The starting design is an antibody Fv directed at TDRD12, a putative ATP-dependent RNA helicase from Bombyx mori. All structures and binding effects here are computed, not measured, and may be mistaken.

Target sequence, possibly a single domain: LSKPKICWSQNKNTVKLKILIAGIEDYKLKIEDRAVAFSANHCDVEYGFKLELYGVVDVNKSRHSNKGQYVLVTMTKLMCRNWLALT

Starting design: VH: QVQLVQSGAEVKKPGASVKVSCKAFGYTFTDYYMHWVRQAPGQGLEWVGWINPDSGGTNYAQKFQGRVTMTRDTSISTAYMELSRLRSDDTAVYYCARYDEYWDYGAFDIWGQGTMVTVSS VL: DIQMTQSPSSVSASVGDRVTIACRASQDISSYLNWYQQRPGKAPQLLIYAASSLQSGVPSRFSGSGSGTDFTLTINSLQPEDFATYYCQQYDSFPLTFGGGTKLEIK

Predicted complex (target, then binder):
Amino acid sequence: LSKPKICWSQNKNTVKLKILIAGIEDYKLKIEDRAVAFSANHCDVEYGFKLELYGVVDVNKSRHSNKGQYVLVTMTKLMCRNWLALT
Amino acid sequence: QVQLVQSGAEVKKPGASVKVSCKAFGYTFTDYYMHWVRQAPGQGLEWVGWINPDSGGTNYAQKFQGRVTMTRDTSISTAYMELSRLRSDDTAVYYCARYDEYWDYGAFDIWGQGTMVTVSS
Amino acid sequence: DIQMTQSPSSVSASVGDRVTIACRASQDISSYLNWYQQRPGKAPQLLIYAASSLQSGVPSRFSGSGSGTDFTLTINSLQPEDFATYYCQQYDSFPLTFGGGTKLEIK
Repeated sequence: LSKPKICWSQNKNTVKLKILIAGIEDYKLKIEDRAVAFSANHCDVEYGFKLELYGVVDVNKSRHSNKGQYVLVTMTKLMCRNWLALT
Repeated sequence: QVQLVQSGAEVKKPGASVKVSCKAFGYTFTDYYMHWVRQAPGQGLEWVGWINPDSGGTNYAQKFQGRVTMTRDTSISTAYMELSRLRSDDTAVYYCARYDEYWDYGAFDIWGQGTMVTVSS
Repeated sequence: DIQMTQSPSSVSASVGDRVTIACRASQDISSYLNWYQQRPGKAPQLLIYAASSLQSGVPSRFSGSGSGTDFTLTINSLQPEDFATYYCQQYDSFPLTFGGGTKLEIK
């Protein structure tokens, strides 16, 4: 099970995660209060990971989409402050 | 000066192929995905696909899968789009366009001048 | 695929007029919406990105607004060079899709 490369950034309100798989056609992504899980089968490679997040996110105000060059996950923080790390 | 310069107009018969070139100037060619967008006469814009000039990886709209091939030559900063088994409804202006991407931003910020491809019997 | 519907398909206006053009997405695209201007015989040019941000070099008479599914492009004090076709384009989700265009004609 391959782990895709990821990058992340934040401001006080949001955490953004780039999942660096270009040209993906289909994927599964689940956002929970303190976790995010990803899986996809792309070009005969199975990808997946689960991250235990540093802080708590508001699942109902979080979203994800395929931007072509990557999958972007935008998670709204429950408490408006900077995290010391992603996990 | 950042610009994209495309090859000249082409007239083709049905069943033939066409290869359009797009040369980049004024920026690092491999830093930006190159997209191709076409526009039939009097019609709107239709996305054809993209190429990552760094890796050579491509992604095509389903409508063109199997008929389009996008390539590049990084030594001369040039992208190519080849469309095969041409039909009269492939008559269009074909644009290359640089896709500028940065986190939440994504846009076609630089476009080539367009290449008219006319398919007629 | 996300469908983008523009209205009106064409509009006639005079120099100095205020013109609005609408764009509707088939699903929530947040603010991931661009506007392009295409003058006759020319390639499209980026006008507005992120629904409301003006691209460098674009006159301040252009503005964009909206989020979610409903977006507007506004031209205040229409100039002769604004005679063109305007396209919205979403970049929320691949594949990228364009609106059908709005042709702005000078009376």

Numbering runs sequentially along each chain and follows no antibody scheme.

The Fv sits across target strands and neighbouring loops. In CDR-H3, heavy-chain W103 lies against target C7, W8, S9, K16, K18 and L72, while heavy-chain E101 and D104 form salt bridges with target K18 and K16, respectively. Heavy-chain Y33 rests on target Q69, and heavy-chain W50 on target A22 and G23. In CDR-L3, light-chain Y91, D92 and F94 make backbone hydrogen bonds along target S65 to K67.

## Variant 1

Light-chain D92E lengthens an acid that pairs with target R63 and K67 and whose backbone bonds to target S65 and K67. If it is introduced, the predicted verdict for binding is impairment, and the starting design remains the parent.

The glutamate keeps the same partners, while heavy-chain W50 loses target G23. The extra methylene may preserve the salt bridges only by shifting the Fv.

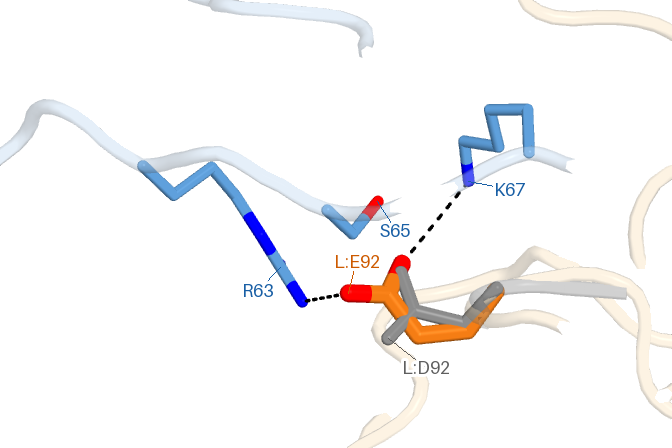
Light-chain D92E beside target R63, S65 and K67, with the old side chain gray, the new one orange and target residues blue. Only one of the repeated predictions is pictured each time, with dashes for its possible hydrogen bonds; a bond that most other predictions lack is treated as absent in the text.

## Variant 2

Heavy-chain D54N and G57Y alter CDR-H2 positions that have no lasting contact with the target. When the pair is modelled, the complex is destabilized, so the parent stays.

Heavy-chain Y57 reaches target A22 and hydrogen-bonds to target H42, while heavy-chain N54 stays free. However, heavy-chain W50 loses target A22, and heavy-chain E101 loses its salt bridge to target K18. The new contacts may be worth less than those given up.

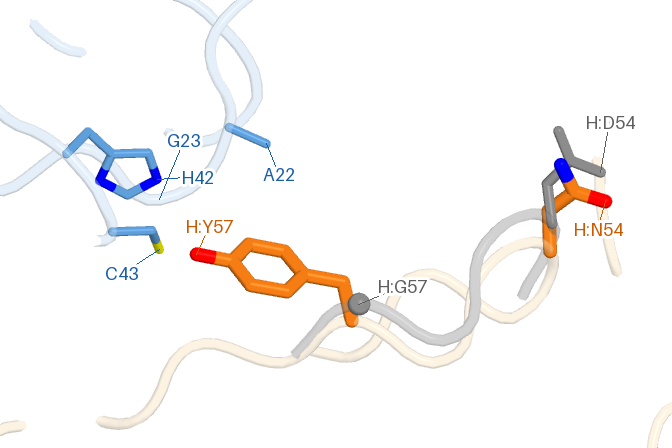
Heavy-chain G57Y and D54N with target A22, G23, H42 and C43.

## Variant 3

This variant combines heavy-chain D31G, G57Y and Y99W. Of the old residues, only Y99 meets the target, grazing its Q69. Against the parent, the set likely wins on predicted binding and becomes the new parent.

Heavy-chain G31 and Y57 make no stable contact, and W99 still only grazes. Elsewhere, heavy-chain W103 gains a backbone hydrogen bond to target K18 and cedes target L72 to light-chain Y32. Light-chain D92 trades its backbone bond to target K67 for a side-chain bond to target S65, and heavy-chain E101 loses its salt bridge. The benefit may come from a resettling of the loops, with no single change isolated.

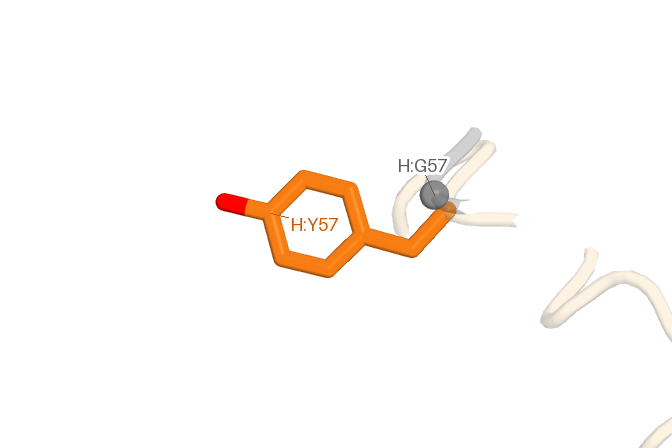
Heavy-chain G57Y, with no target residue near enough to draw.

## Variant 4

Heavy-chain Y105F removes a hydroxyl from a residue brushing target K16, and light-chain S93T adds a methyl to one brushing target S65 and N66. Predicted outcome: essentially no change in affinity. Neither is carried forward.

Both new residues stay marginal, which may explain the tie. Heavy-chain D104 settles against target K16 and light-chain D28 pairs with target R63, while light-chain Y32 leaves target K67.

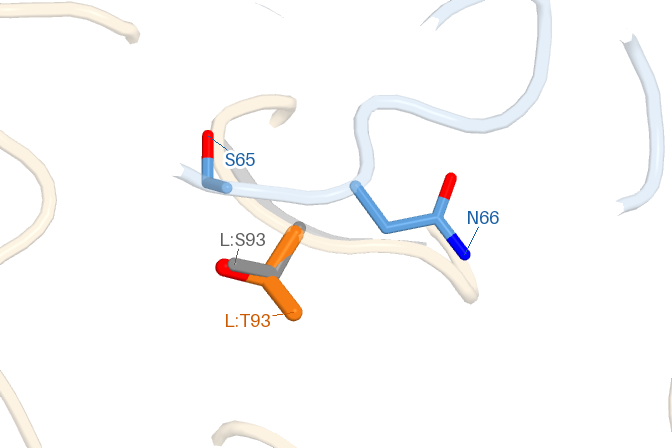
Light-chain S93T beside target S65 and N66.

## Variant 5

Heavy-chain Y33W comes with light-chain A51S and S93W. The old tyrosine rests on target Q69, the alanine has no regular partner, and the serine skims target S65 and N66. If these are introduced, the computed verdict for binding is little change, and the parent is kept.

Heavy-chain W33 retains target Q69, light-chain W93 lies against target S65 and N66, and light-chain S51 stays unengaged. Heavy-chain W50, Y57 and D104 also gain contacts. The added contact does not explain the flat result.

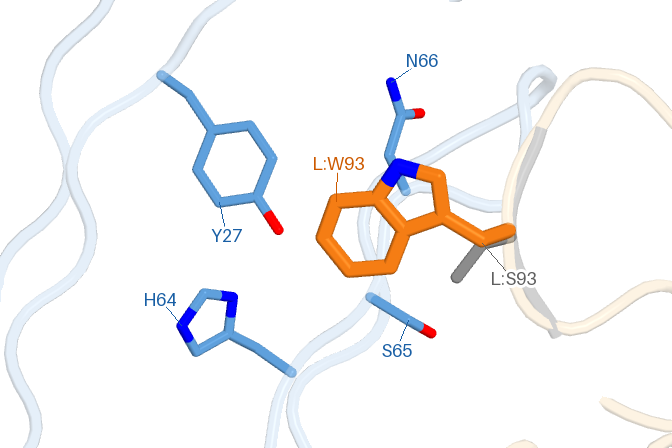
Light-chain S93W with target Y27, H64, S65 and N66.

## Variant 6

Light-chain A50D puts a charge at a CDR-L2 position with no consistent target contact. When it is modelled, the complex is slightly destabilized, and the change is dropped.

The aspartate finds no target partner. Salt bridges appear from heavy-chain E101 to target K18 and from light-chain D28 to target R63, but light-chain Y32 loses target K67. An unpaired charge may mildly disturb nearby packing.

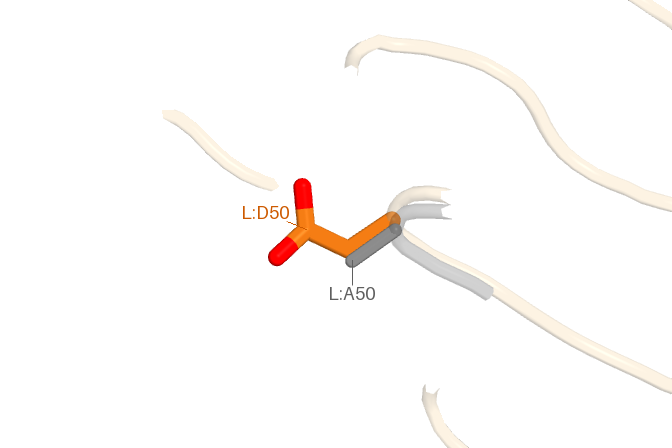
Light-chain A50D, with no target residue within drawing range.

## Variant 7

Heavy-chain W103Y accompanies light-chain I29D and S30K. The tryptophan covers target C7, W8, S9, K16 and K18, and its backbone bonds to target K18 and Y70. Both light-chain residues just reach target R63. Against the parent, this variant likely loses heavily on predicted binding and is discarded.

The Fv cannot be placed reliably, so new contacts cannot be read. Tyrosine may be too small for the patch under the indole, or a charge replacing isoleucine may upset CDR-L1. The variant does not separate these possibilities.

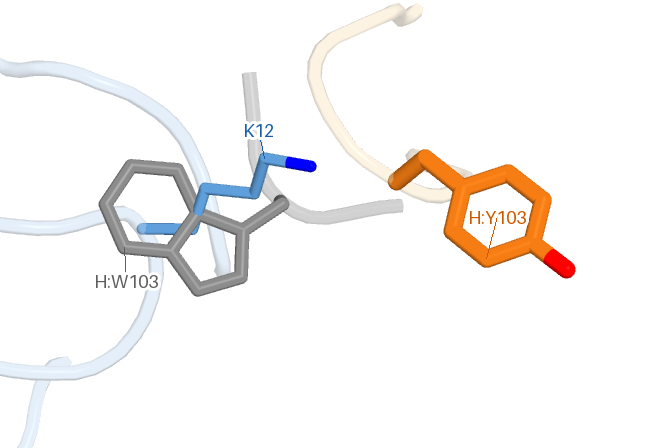
Heavy-chain W103Y with target K12, the old binder overlaid on the new pose.

## Variant 8

Heavy-chain Y33W enlarges the ring on target Q69, and heavy-chain Y102D replaces a CDR-H3 residue without a lasting target contact. Predicted outcome: gain of affinity. This is the new parent.

Heavy-chain W33 stays on target Q69, and heavy-chain D102 remains free. Heavy-chain W50 gains target G68, heavy-chain Y57 bonds to the backbone of target G23, and light-chain D28 pairs with target R63. The larger ring may help seat CDR-H2, and the acid may suit the lysine-bearing face opposite CDR-H3. Since Y33W also appears in the tie of variant 5, it cannot be credited alone.

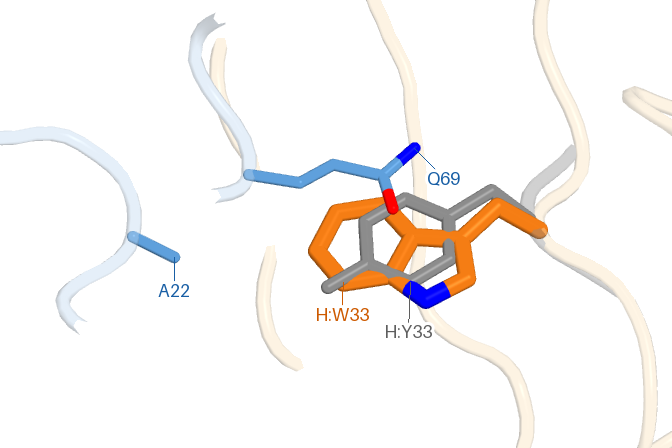
Heavy-chain Y33W beside target A22 and Q69.

## Variant 9

Heavy-chain D54N and I110V join light-chain A50D, S93W and L96Y. Only light-chain S93 starts near the target, lightly meeting its S65 and N66. If all five are introduced, the expected verdict for binding is impairment, so the parent stands.

Light-chain W93 covers target S65 and N66, and light-chain Y96 bonds to the backbone of target K67. The other three stay out of contact. Heavy-chain Y57 loses its hydrogen bond and light-chain D28 its salt bridge. D54N and A50D both occur in earlier losses, so changes away from the contact surface may outweigh the new aromatic contacts.

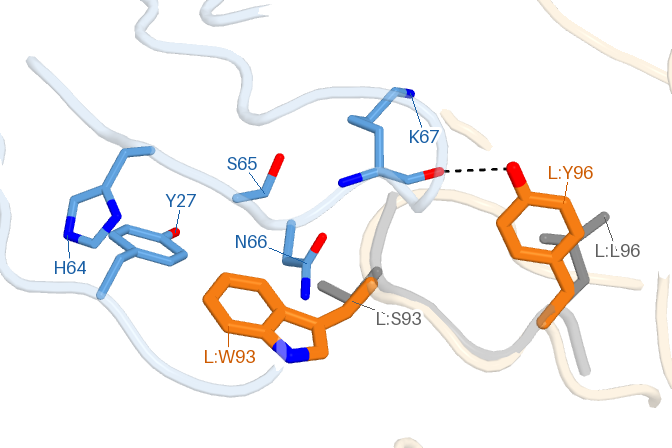
Light-chain S93W and L96Y with target Y27 and H64 to K67.

## Variant 10

Heavy-chain W99T shrinks a residue grazing target Q69, and light-chain S30Y enlarges one grazing target R63. When they are modelled, the complex is greatly destabilized, and neither is kept.

No dependable binding geometry emerges. The tryptophan may support CDR-H3 from within, or the new tyrosine may crowd the interface edge, but the old contacts are too faint to explain the loss.

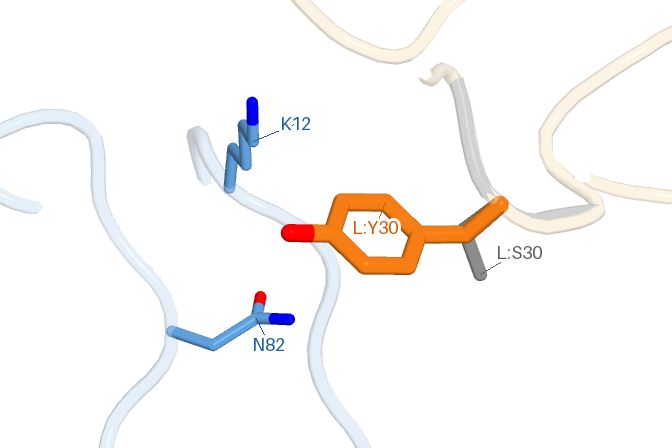
Light-chain S30Y with target K12 and N82, the old binder overlaid on the new pose.

## Variant 11

Heavy-chain I110V trims a residue away from the target, and light-chain S93W replaces the serine skimming target S65 and N66. Against the parent, the pair likely loses by a wide margin on predicted binding and is set aside.

Light-chain W93 spreads over target Y27, H64, S65 and N66, while heavy-chain V110 stays clear. Heavy-chain W50 moves from target G68 and Q69 to A22 and G23, and heavy-chain Y57 loses its hydrogen bond, suggesting a shifted fit. Both variants with I110V lose, so the isoleucine may brace the base of CDR-H3, though it is not tested alone.

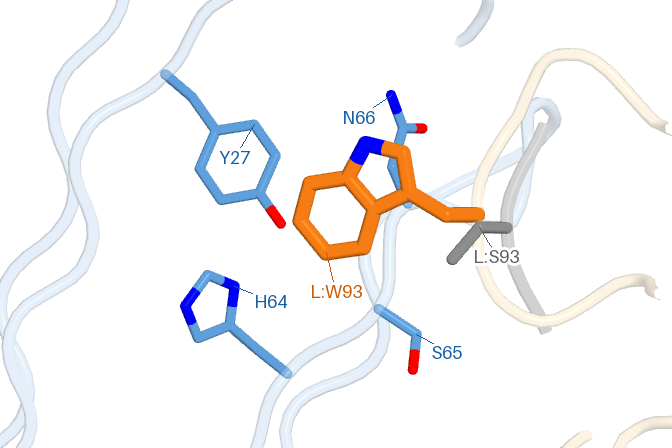
Light-chain S93W near target Y27, H64, S65 and N66.

## Variant 12

Heavy-chain N59K and Y105F come with light-chain A51S, S93W and L96Y. The old asparagine brushes target G23, the tyrosine target K16, and the serine target S65 and N66. The alanine and leucine have no regular partners. Predicted outcome: gain of affinity. All five pass into the new parent.

Heavy-chain K59 lies on target G23 and forms a salt bridge with target E25. Light-chain W93 covers target Y27, S65 and N66, and light-chain Y96 bonds to the backbone of target K67. Heavy-chain F105 remains marginal and light-chain S51 free. Heavy-chain W33 adds target A22, while heavy-chain Y57 loses its bond to target G23 and light-chain D28 its salt bridge.

Variant 9 has the same light-chain aromatics and loses. The difference may therefore lie in the new charge pair, or in leaving out that variant's other changes.

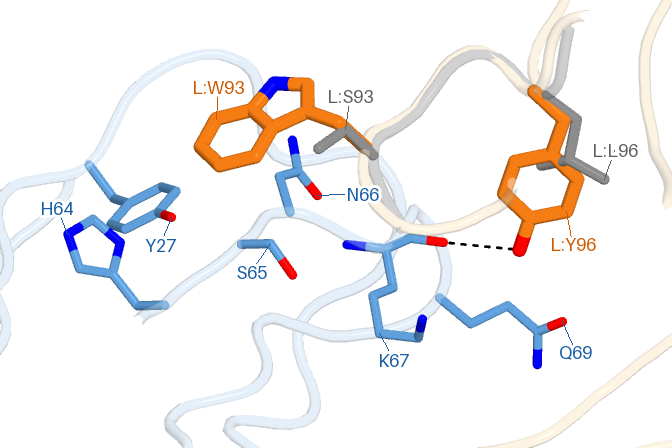
Light-chain S93W and L96Y with target Y27, H64 to K67, and Q69.

## Variant 13

Light-chain D92Y replaces the acid that pairs with target R63 and hydrogen-bonds to target S65. If it is introduced, the predicted verdict for binding is impairment, and the aspartate stays.

The tyrosine lies against target S65 and bonds to the backbone of target H64, but the salt bridge is gone. Light-chain D28 also releases target R63. A neutral ring probably cannot replace a compact negative charge beside this arginine.

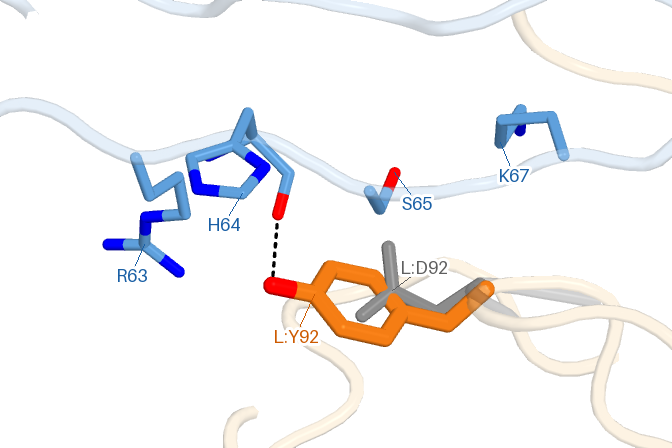
Light-chain D92Y with target R63, H64, S65 and K67.

## Variant 14

Heavy-chain W33Y and light-chain S51A and W93S restore starting residues. Heavy-chain W33 rests on target A22 and Q69, light-chain W93 covers target Y27, S65 and N66, and light-chain S51 is free. When the reversions are modelled, the complex is destabilized, and the parent is retained.

Heavy-chain Y33 keeps only target Q69, light-chain S93 merely skims target S65 and N66, and light-chain A51 stays clear. Lost aromatic packing is a plausible cause. The opposite changes tie in variant 5, so their value seems to depend on the surrounding sequence.

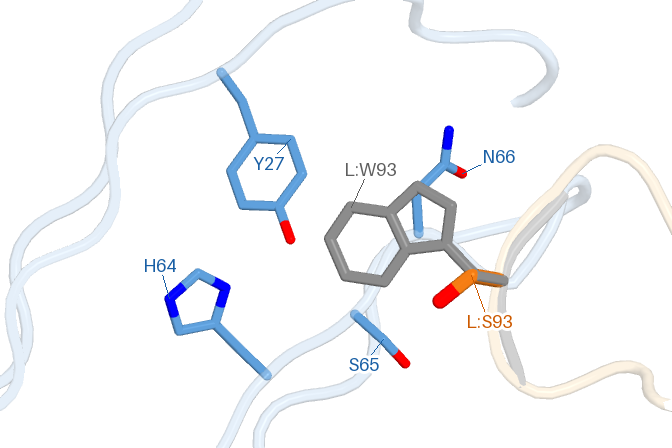
Light-chain W93S with target Y27, H64, S65 and N66.

## Final design

Variant 12 is the best overall, with a confidently modelled interface and far better predicted binding than the start. It carries heavy-chain D31G, Y33W, G57Y, N59K, Y99W, Y102D and Y105F, plus light-chain A51S, S93W and L96Y.

Final sequence: VH: QVQLVQSGAEVKKPGASVKVSCKAFGYTFTGYWMHWVRQAPGQGLEWVGWINPDSGYTKYAQKFQGRVTMTRDTSISTAYMELSRLRSDDTAVYYCARWDEDWDFGAFDIWGQGTMVTVSS VL: DIQMTQSPSSVSASVGDRVTIACRASQDISSYLNWYQQRPGKAPQLLIYASSSLQSGVPSRFSGSGSGTDFTLTINSLQPEDFATYYCQQYDWFPYTFGGGTKLEIK

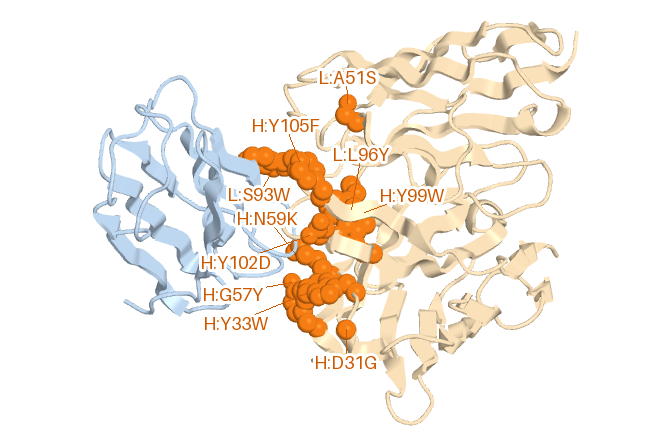
The whole final complex, with the target pale blue, the binder pale orange and side chains that differ from the start as orange spheres.

## What the target wants

The predictions favor broad aromatic contacts flanked by matched charges. In the heavy chain, W103 covers the target strands around C7 to S9, K16 and K18, with D104 pairing with target K16 and E101 bonding to target Y70. Heavy-chain W33, W50 and Y57 supply rings for the target loops at A22, G68 and Q69, and heavy-chain K59 offers a positive charge to target E25.

Along target R63 to G68, the predictions favor aspartate at light-chain 92, surrounded by the light-chain aromatics Y32, Y91, W93, F94 and Y96, which provide packing and hydrogen bonds involving the backbone. Every gain comes from grouped changes, so the new residues are supported as combinations.

The predictions disfavor glutamate or tyrosine at light-chain 92 and, mildly, aspartate at light-chain 50. Grouped changes also argue for caution over shrinking heavy-chain W99, W103 or I110, neutralizing heavy-chain D54, or altering light-chain I29 and S30. They favor judging each added contact by how the whole interface settles around it.